# Changing a minibinder against a Holliday junction resolvase

The target is a Holliday junction resolvase from Caudoviricetes.

Target sequence: MADAKSELYEIERLGATPVKNSGRGFHKGDAILRTDEDDPETGYFTVDVKEYATSFGVSIKTWTKLQSDAKANSTEPMFKICLGDDEDTRIRVVAMSEKVFLDMWEVYKCQMNT

Starting binder sequence: MTRKERVERLSESLRRAMERGEEPEVRDDEDKRLLELAIIFTAARYGPDSPEARFLRRLLRRLR

Folding the sequences together gives this model.
Amino acid sequence: MADAKSELYEIERLGATPVKNSGRGFHKGDAILRTDEDDPETGYFTVDVKEYATSFGVSIKTWTKLQSDAKANSTEPMFKICLGDDEDTRIRVVAMSEKVFLDMWEVYKCQMNT
Amino acid sequence: MTRKERVERLSESLRRAMERGEEPEVRDDEDKRLLELAIIFTAARYGPDSPEARFLRRLLRRLR
């Protein structure tokens, strides 16, 4: 499990905004990734940062919890998975739903063909 | 309607709104989500402060 400084670094590296820990049940995920960084109402992903030495498994339980948190924020779920102990060489991947990926892929293709 | 067809219809509607001042055709929440994605890719391709990106951001704000 990552410490707070490493998590903040990974959030910042992604360009996301950390979720403030108020201690209330309204706290949702580690960060929000926005389509417009200057507009807090443009949250698109609720990001959960996972930092491990070797592996992380996406499971029904962990995905369903993240999905619930993202829904509470009116966003889509995303894991940011960081594998390895070296900040400069670690493997960094994101996990998102197939639906969201296909939406993004289709929009990208449309933009590139115009 | 397929995802491809929805994206193409929306993209053409946004293009006409931008170029000709026509009213954009954003029909439902799914279209709004696709518009949000279009803003990301437009900003990446033309710059975050480009006229294209600014237009789409203003449109999204008006629709909320």
């Amino acid at each position: 499990m990552a410490d707070a400084k490493s998590e903040l670094y990974e959030i910042e590296r992604l360009g996301a905004t950390p979720v403030k820990n108020s201690g209330r049940g309204f706290h949702k995920g580690d960060a929000i990734l926005r389509t417009d960084e200057d507009d807090p109402e443009t949250g698109y992903f609720t990001v959960d940062v996972k930092e491990y030495a070797t592996s992380f498994g996406v499971s029904i339980k962990t995905w369903t919890k993240l999905q619930s948190d993202a829904k509470a924020n009116s966003t889509e779920p995303m894991f940011k998975i960081c594998l390895g102990d070296d900040e400069d060489t670690r493997i960094r991947v994101v996990a998102m739903s197939e639906k969201v990926f296909l939406d993004m892929w289709e929009v990208y293709k449309c933009q590139m063909n115009t | 309607m397929t995802r491809k067809e929805r994206v193409e219809r929306l993209s053409e509607s946004l293009r006409r709104a931008m170029e000709r001042g026509e009213e954009p055709e954003v029909r439902d929440d799914e279209d709004k989500r696709l518009l949000e994605l279009a803003i990301i890719f437009t900003a990446a391709r033309y710059g975050p402060d480009s006229p294209e990106a600014r237009f789409l951001r203003r449109l999204l704000r008006r629709l909320r």

All structures and binding effects here come from computation rather than experiment.

## Round 1: R3Q

R3, in the binder's first helix, lies against target L102, D103 and E106, forming a salt bridge with D103. What happens if it becomes glutamine?

Prediction: The change is computed to be strongly unfavorable, and no reliable bound arrangement emerges. Glutamine is shorter and neutral, so it probably lacks the reach and charge that suit this acidic patch.

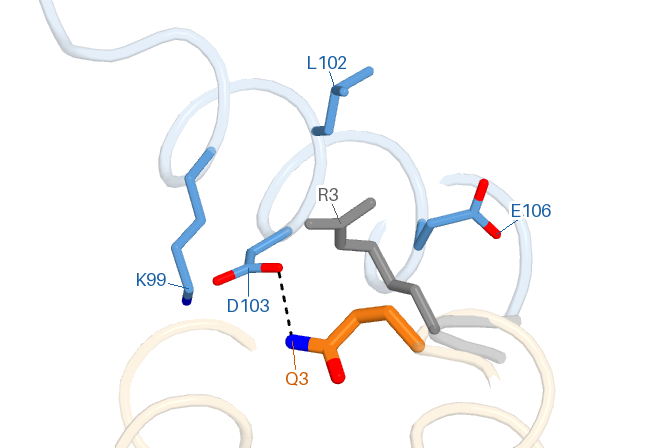
R3Q is shown with the old side chain in gray, the new one in orange, and target K99, L102, D103 and E106 in blue. These views use one predicted model apiece and draw its polar contacts as dashes; some don't hold up in repeat predictions, and the text doesn't count them.

## Round 2: R64H

The binder's last residue, R64, touches target E41 and hydrogen-bonds to its backbone. How does histidine compare?

Prediction: The predicted effect is about neutral, and the starting design stays. H64 still touches target E41 but loses the hydrogen bond. New contacts may compensate: binder R33 bonds to the backbone of target G43, and binder E36 meets target T35.

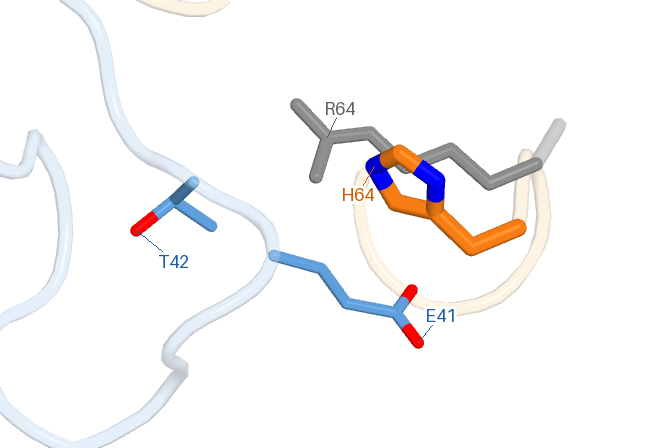
R64H appears beside target E41 and T42.

## Round 3: R3E

Binder R3 pairs with target D103 and rests against L102 and E106. What follows from reversing its charge?

Prediction: Glutamate is predicted to destabilize the complex severely. The binder's placement becomes uncertain, plausibly because an acid facing target D103 and E106 turns attraction into repulsion.

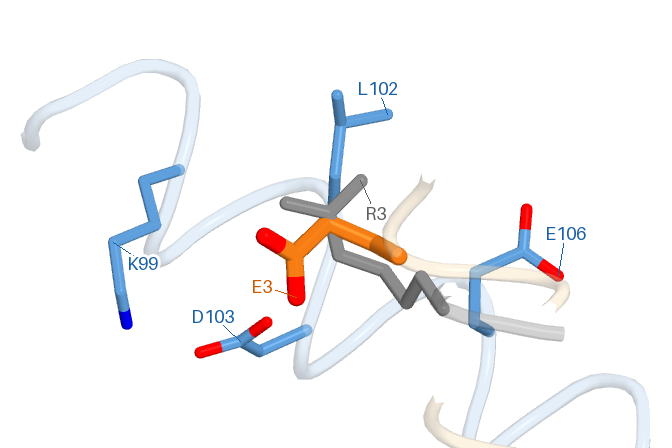
R3E is drawn with target K99, L102, D103 and E106.

## Round 4: L37H

L37, in the binder's second helix, nestles among target Y44, D103, M104 and V107. What does histidine do there?

Prediction: The modelled interface deteriorates sharply, leaving no dependable picture of the contacts. A flat, polar ring is probably a poor match for this largely nonpolar site.

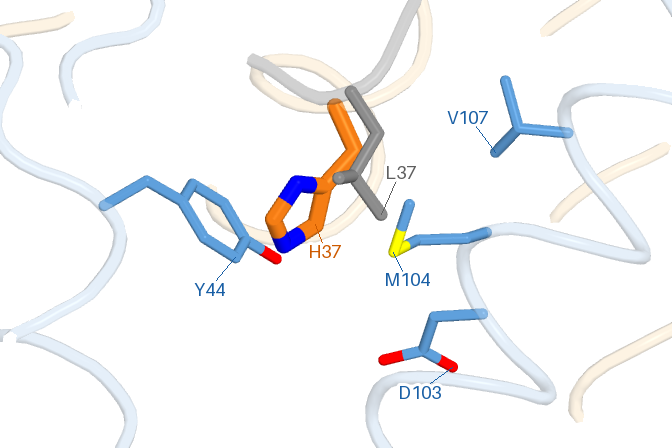
The L37H variant is laid onto the earlier design's pose, among target Y44, D103, M104 and V107.

## Round 5: L60Y

L60, in the binder's third helix, only grazes target T42. What is the effect of a larger tyrosine?

Prediction: The change is computed to be roughly neutral and is not kept. Y60 makes fuller contact with target T42, and binder R64 gains a salt bridge to target E41. Extra packing at this spot appears to be worth little.

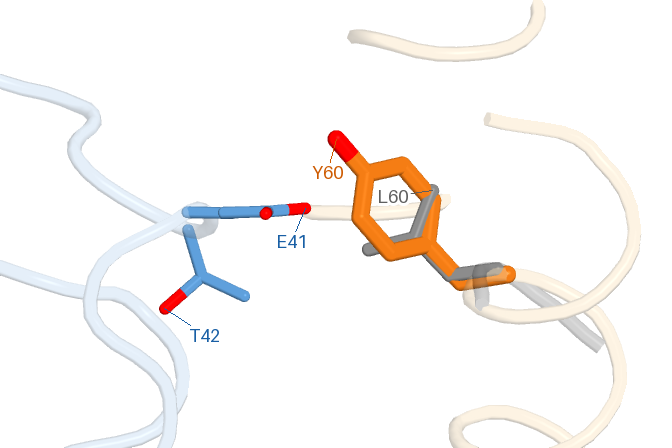
L60Y is seen near target E41 and T42.

## Round 6: I40M

I40, in the binder's second helix, leans on target T35. How does methionine fare in its place?

Prediction: The modelled interface improves, and I40M joins the best design so far. M40 still contacts target T35, while binder R64 gains a salt bridge to target E41. That bridge also appears with L60Y, without benefit, so the likelier reason is that a flexible, unbranched chain fits this surface more comfortably.

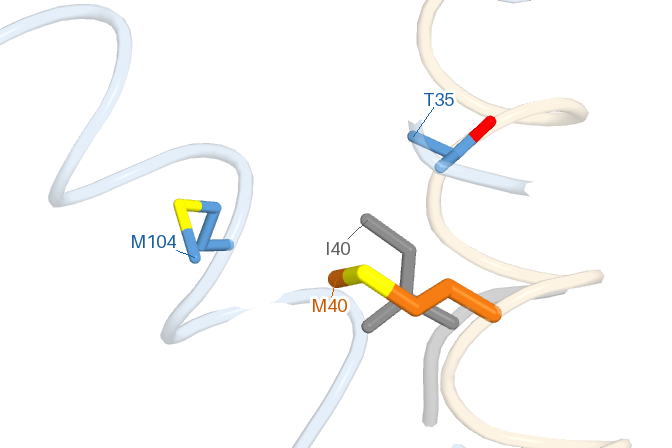
I40M is shown with target T35 and M104.

## Round 7: A38F

A38, also in the binder's second helix, hydrogen-bonds through its backbone to target Q111. What happens when it grows into phenylalanine?

Prediction: This change is predicted to stabilize the complex, and it is carried forward with I40M. F38 lies against target V107, C110 and Q111. The ring probably covers surface beyond alanine's reach, shielding nonpolar atoms from water.

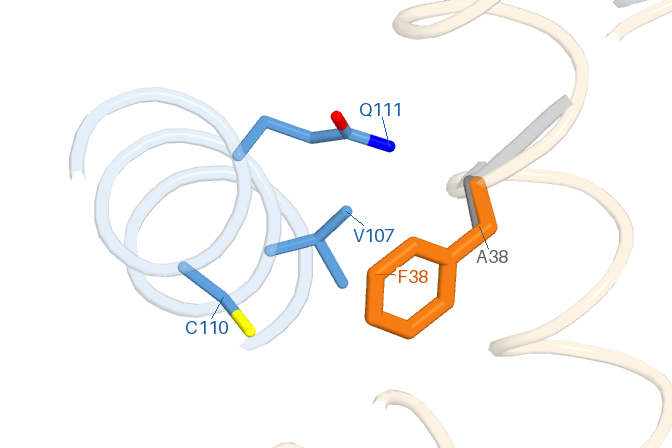
A38F appears with target V107, C110 and Q111.

## Round 8: R45A

Late in the binder's second helix, R45 donates a hydrogen bond to the backbone of target Q111. What does trimming it to alanine do?

Prediction: The predicted effect is strongly negative. A45 has no lasting contact with the target, and binder R33 and E36 come away from target Y44, although binder E30 gains a salt bridge to target K99. Arginine may tether this end of the helix in a way a methyl group cannot.

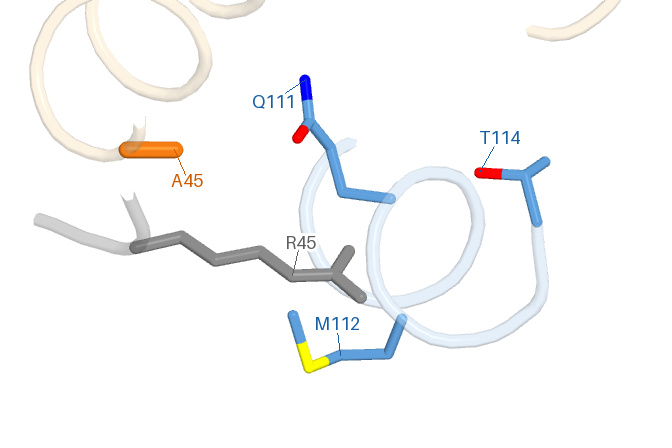
R45A is drawn beside target Q111, M112 and T114.

## Round 9: K4R

K4, in the binder's first helix, rests against target E106. How does arginine, with the same charge, compare?

Prediction: The swap is computed to be highly unfavorable. R4 forms a salt bridge with target E106 but also approaches the positive target K109, and binder R33 and E36 lose contact with target Y44. Repulsion and a shifted fit may outweigh the new bridge and an added hydrogen bond from binder R45 to target Q111.

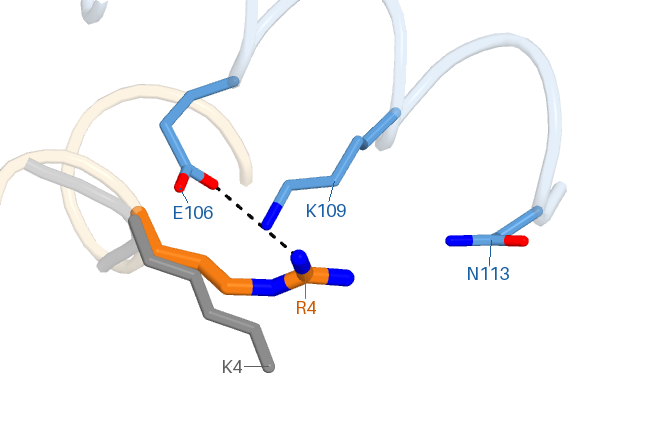
K4R is shown near target E106, K109 and N113.

## Round 10: L37K

Binder L37 is surrounded by target Y44, M104, V107 and the acidic D103. What results from putting lysine there?

Prediction: Lysine is predicted to destabilize the complex greatly, and the binder cannot be placed with confidence. Burying a charge among nonpolar neighbors probably costs more than any pairing with target D103 could repay.

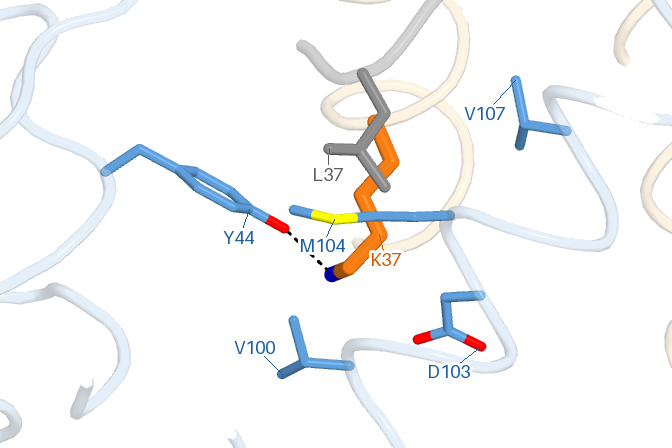
L37K appears among target Y44, V100, D103, M104 and V107.

## Round 11: L60R

Binder L60 makes only glancing contact with target T42, which lies in a loop rich in acidic residues. What does arginine do here?

Prediction: The modelled interface deteriorates greatly. R60 touches target T42 and forms a salt bridge with target D36, but binder K4 loses contact with target E106, and binder R33 with target Y44. Since tyrosine is tolerated, size alone is an unlikely cause. The new charge may draw the binder out of its earlier fit.

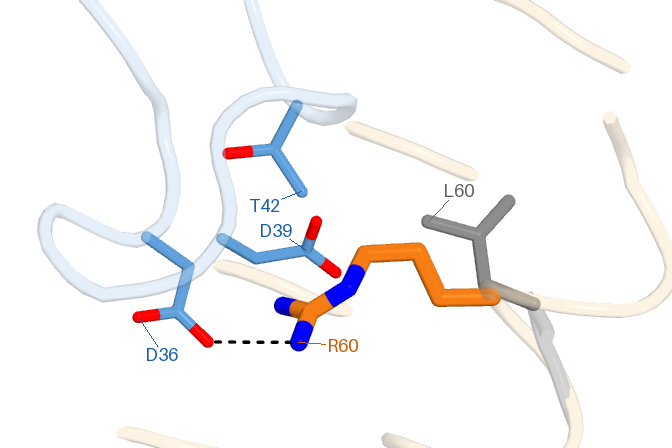
L60R is seen with target D36, D39 and T42.

## Round 12: L37I

Binder L37 fits against target Y44, D103, M104 and V107. How does its isomer, isoleucine, perform?

Prediction: The predicted effect is negative, though milder than with histidine or lysine. I37 keeps the same neighbors, while binder R33 loses its packing against target Y44. Nonpolar character seems to preserve the binding mode, but branching nearer the backbone may make the fit less exact.

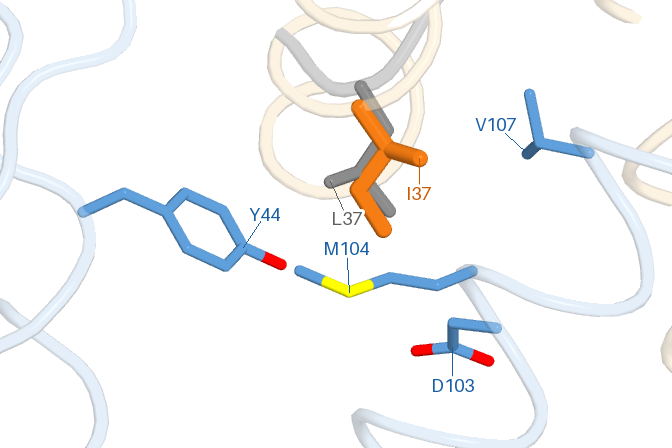
L37I is drawn among target Y44, D103, M104 and V107.

## Round 13: R33L

In the best design so far, R33 of the second helix touches target Y44, forms a salt bridge with target E76 and hydrogen-bonds to the backbone of target S74. What if it becomes leucine?

Prediction: Leucine is computed to be very unfavorable, with no trustworthy bound structure. Its short, nonpolar side chain can supply neither the salt bridge nor the hydrogen bond, which likely explains the loss.

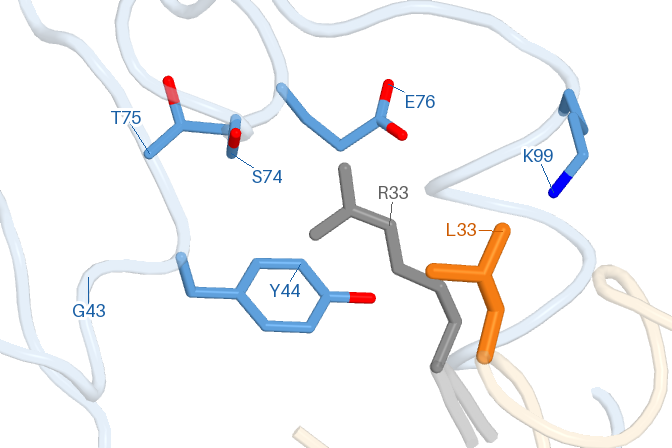
R33L is shown with target residues including Y44, S74 and E76.

## Round 14: F41L

F41, in the binder's second helix, presses against target M104, V107 and Y108. What is the effect of leucine, another hydrophobic residue?

Prediction: The change is predicted to destabilize the complex markedly, and the binding geometry is left in doubt. This patch seems to need the breadth of the aromatic ring as well as its nonpolar character.

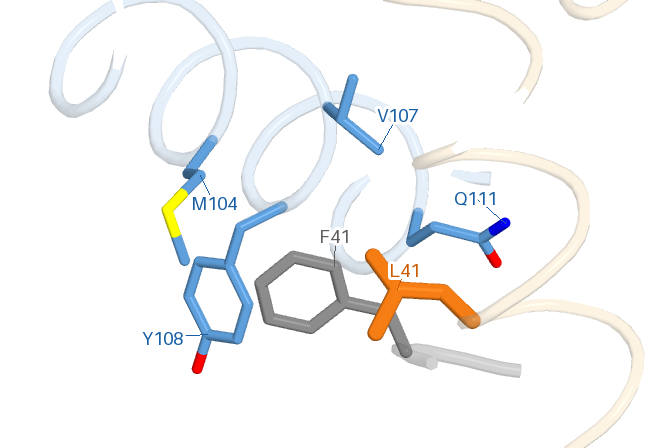
F41L appears beside target M104, V107, Y108 and Q111.

## Round 15: R3M

Binder R3 runs along target L102 and E106 and pairs with target D103. How does the long, uncharged methionine compare?

Prediction: The predicted effect is negative and large, and no convincing complex emerges. Methionine can mimic arginine's hydrocarbon stem, but that apparently counts for too little without the charged tip.

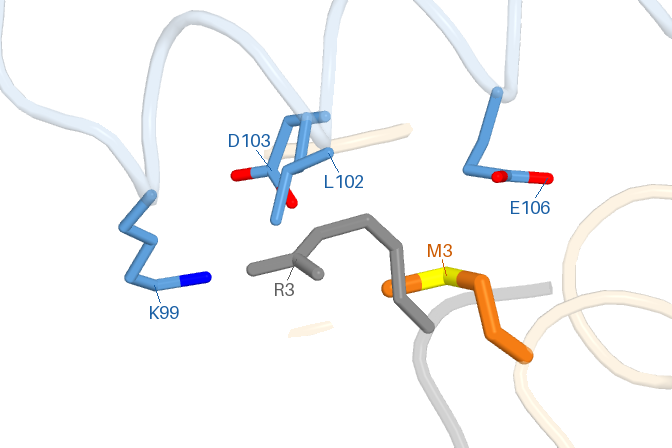
R3M is seen near target K99, L102, D103 and E106.

## Round 16: R3K

Binder R3 contacts target L102 and E106 while offering a positive charge to target D103. What happens when lysine carries that charge?

Prediction: Even lysine is computed to be strongly unfavorable. K3 keeps the salt bridge to target D103 and the contact with E106, but it no longer packs against target L102 and sits near the positive target K99. Binder K4 and R33 also lose packing. Taken together, the variants suggest that arginine's length and broad guanidinium group matter along with its charge.

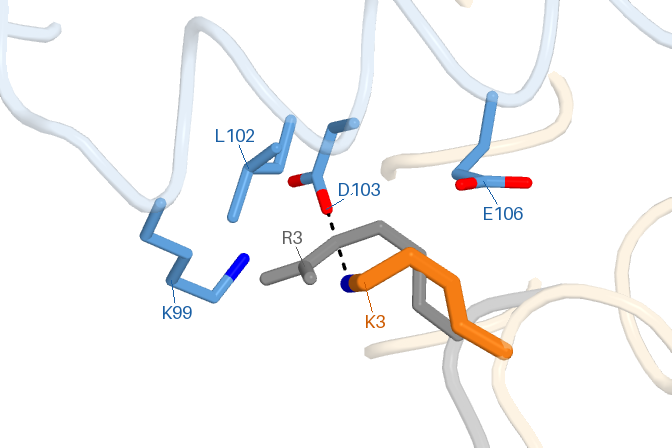
R3K is drawn beside target K99, L102, D103 and E106.

## Round 17: L37M

Binder L37 occupies the site lined by target Y44, D103, M104 and V107. What does a flexible methionine do there?

Prediction: The modelled interface deteriorates severely, and the binder has no well-defined position. There are no reliable contacts to explain why, though the milder result with isoleucine suggests a preference for a compact, branched side chain.

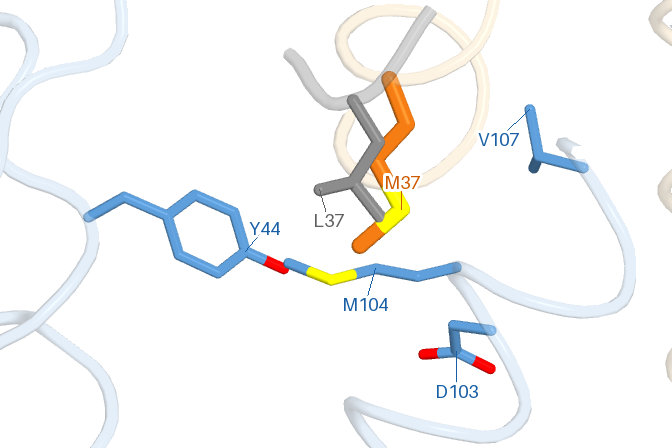
L37M is shown among target Y44, D103, M104 and V107.

## Round 18: K4T

Binder K4 lies alongside target E106. What follows from a change to the short, neutral threonine?

Prediction: Threonine is predicted to destabilize the complex greatly, leaving the bound arrangement unresolved. It removes a positive charge near target E106 and is less suited to a helix, and either could contribute. Given the arginine result, charge alone is unlikely to explain the preference for lysine.

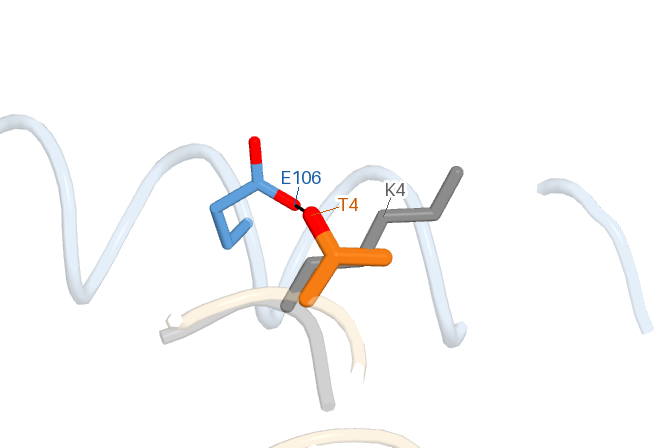
K4T appears next to target E106.

## Round 19: E36Q

E36, in the binder's second helix, touches target Y44. What happens when its acid group becomes an amide?

Prediction: The change is computed to be favorable and is kept. Q36 retains the contact with target Y44, adds one with target T35 and hydrogen-bonds to the backbone of target T42. The gain may arise because glutamine can donate a hydrogen bond and brings no negative charge to the target's acidic loop.

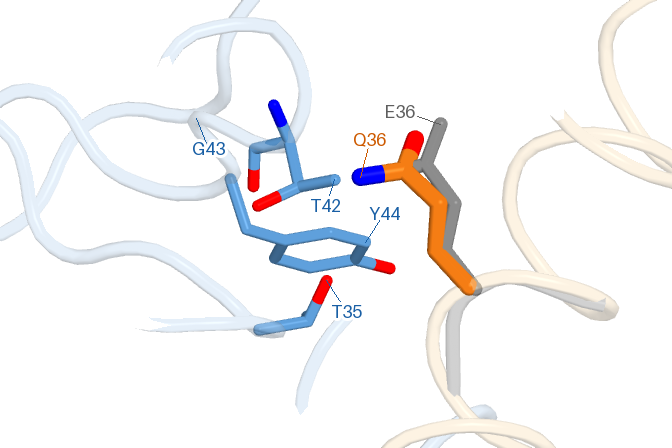
E36Q is drawn with target T35, T42, G43 and Y44.

## The final design: E36Q, A38F and I40M

The best design overall carries E36Q, A38F and I40M, all in the second helix. Relative to the start, their combined predicted effect is strongly positive.

Final binder sequence: MTRKERVERLSESLRRAMERGEEPEVRDDEDKRLLQLFIMFTAARYGPDSPEARFLRRLLRRLR

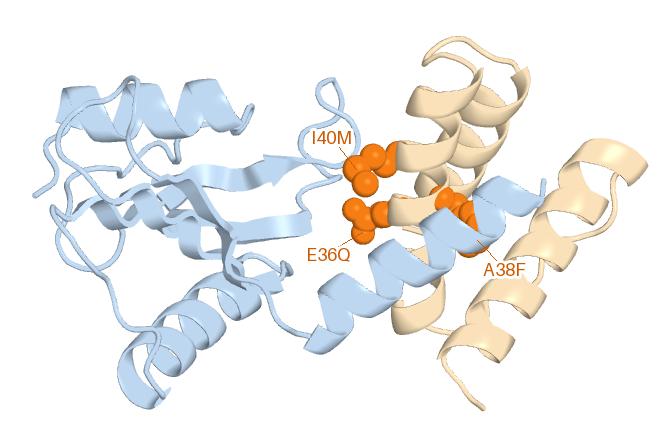
The whole final complex is shown with the target in pale blue, the binder in pale orange and the side chains changed by E36Q, A38F and I40M as orange spheres.

## What this target wants from a binder

The predictions favor a closely fitted nonpolar core against the target helix that bears V107. On the binder, that means leucine at position 37 and phenylalanine at 38 and 41. Beside this core, they favor methionine at binder position 40, against target T35, and glutamine at 36, where it can bond to the backbone of the target's loop.

Around these residues, the predictions favor particular basic side chains. Binder R3 pairs with target D103, binder K4 lies against target E106, binder R33 reaches target S74 and E76, and binder R45 bonds to the backbone of target Q111. Binder positions 60 and 64 appear to allow some latitude, accepting tyrosine and histidine respectively.

The predictions argue against polar or differently shaped residues at binder position 37, shrinking F41 to leucine, removing the basic side chains at 3, 4, 33 or 45, and placing arginine at 60. They also disfavor exchanging lysine and arginine at 3 or 4. An added salt bridge is no guarantee of better predicted binding, especially when existing packing is lost along with it.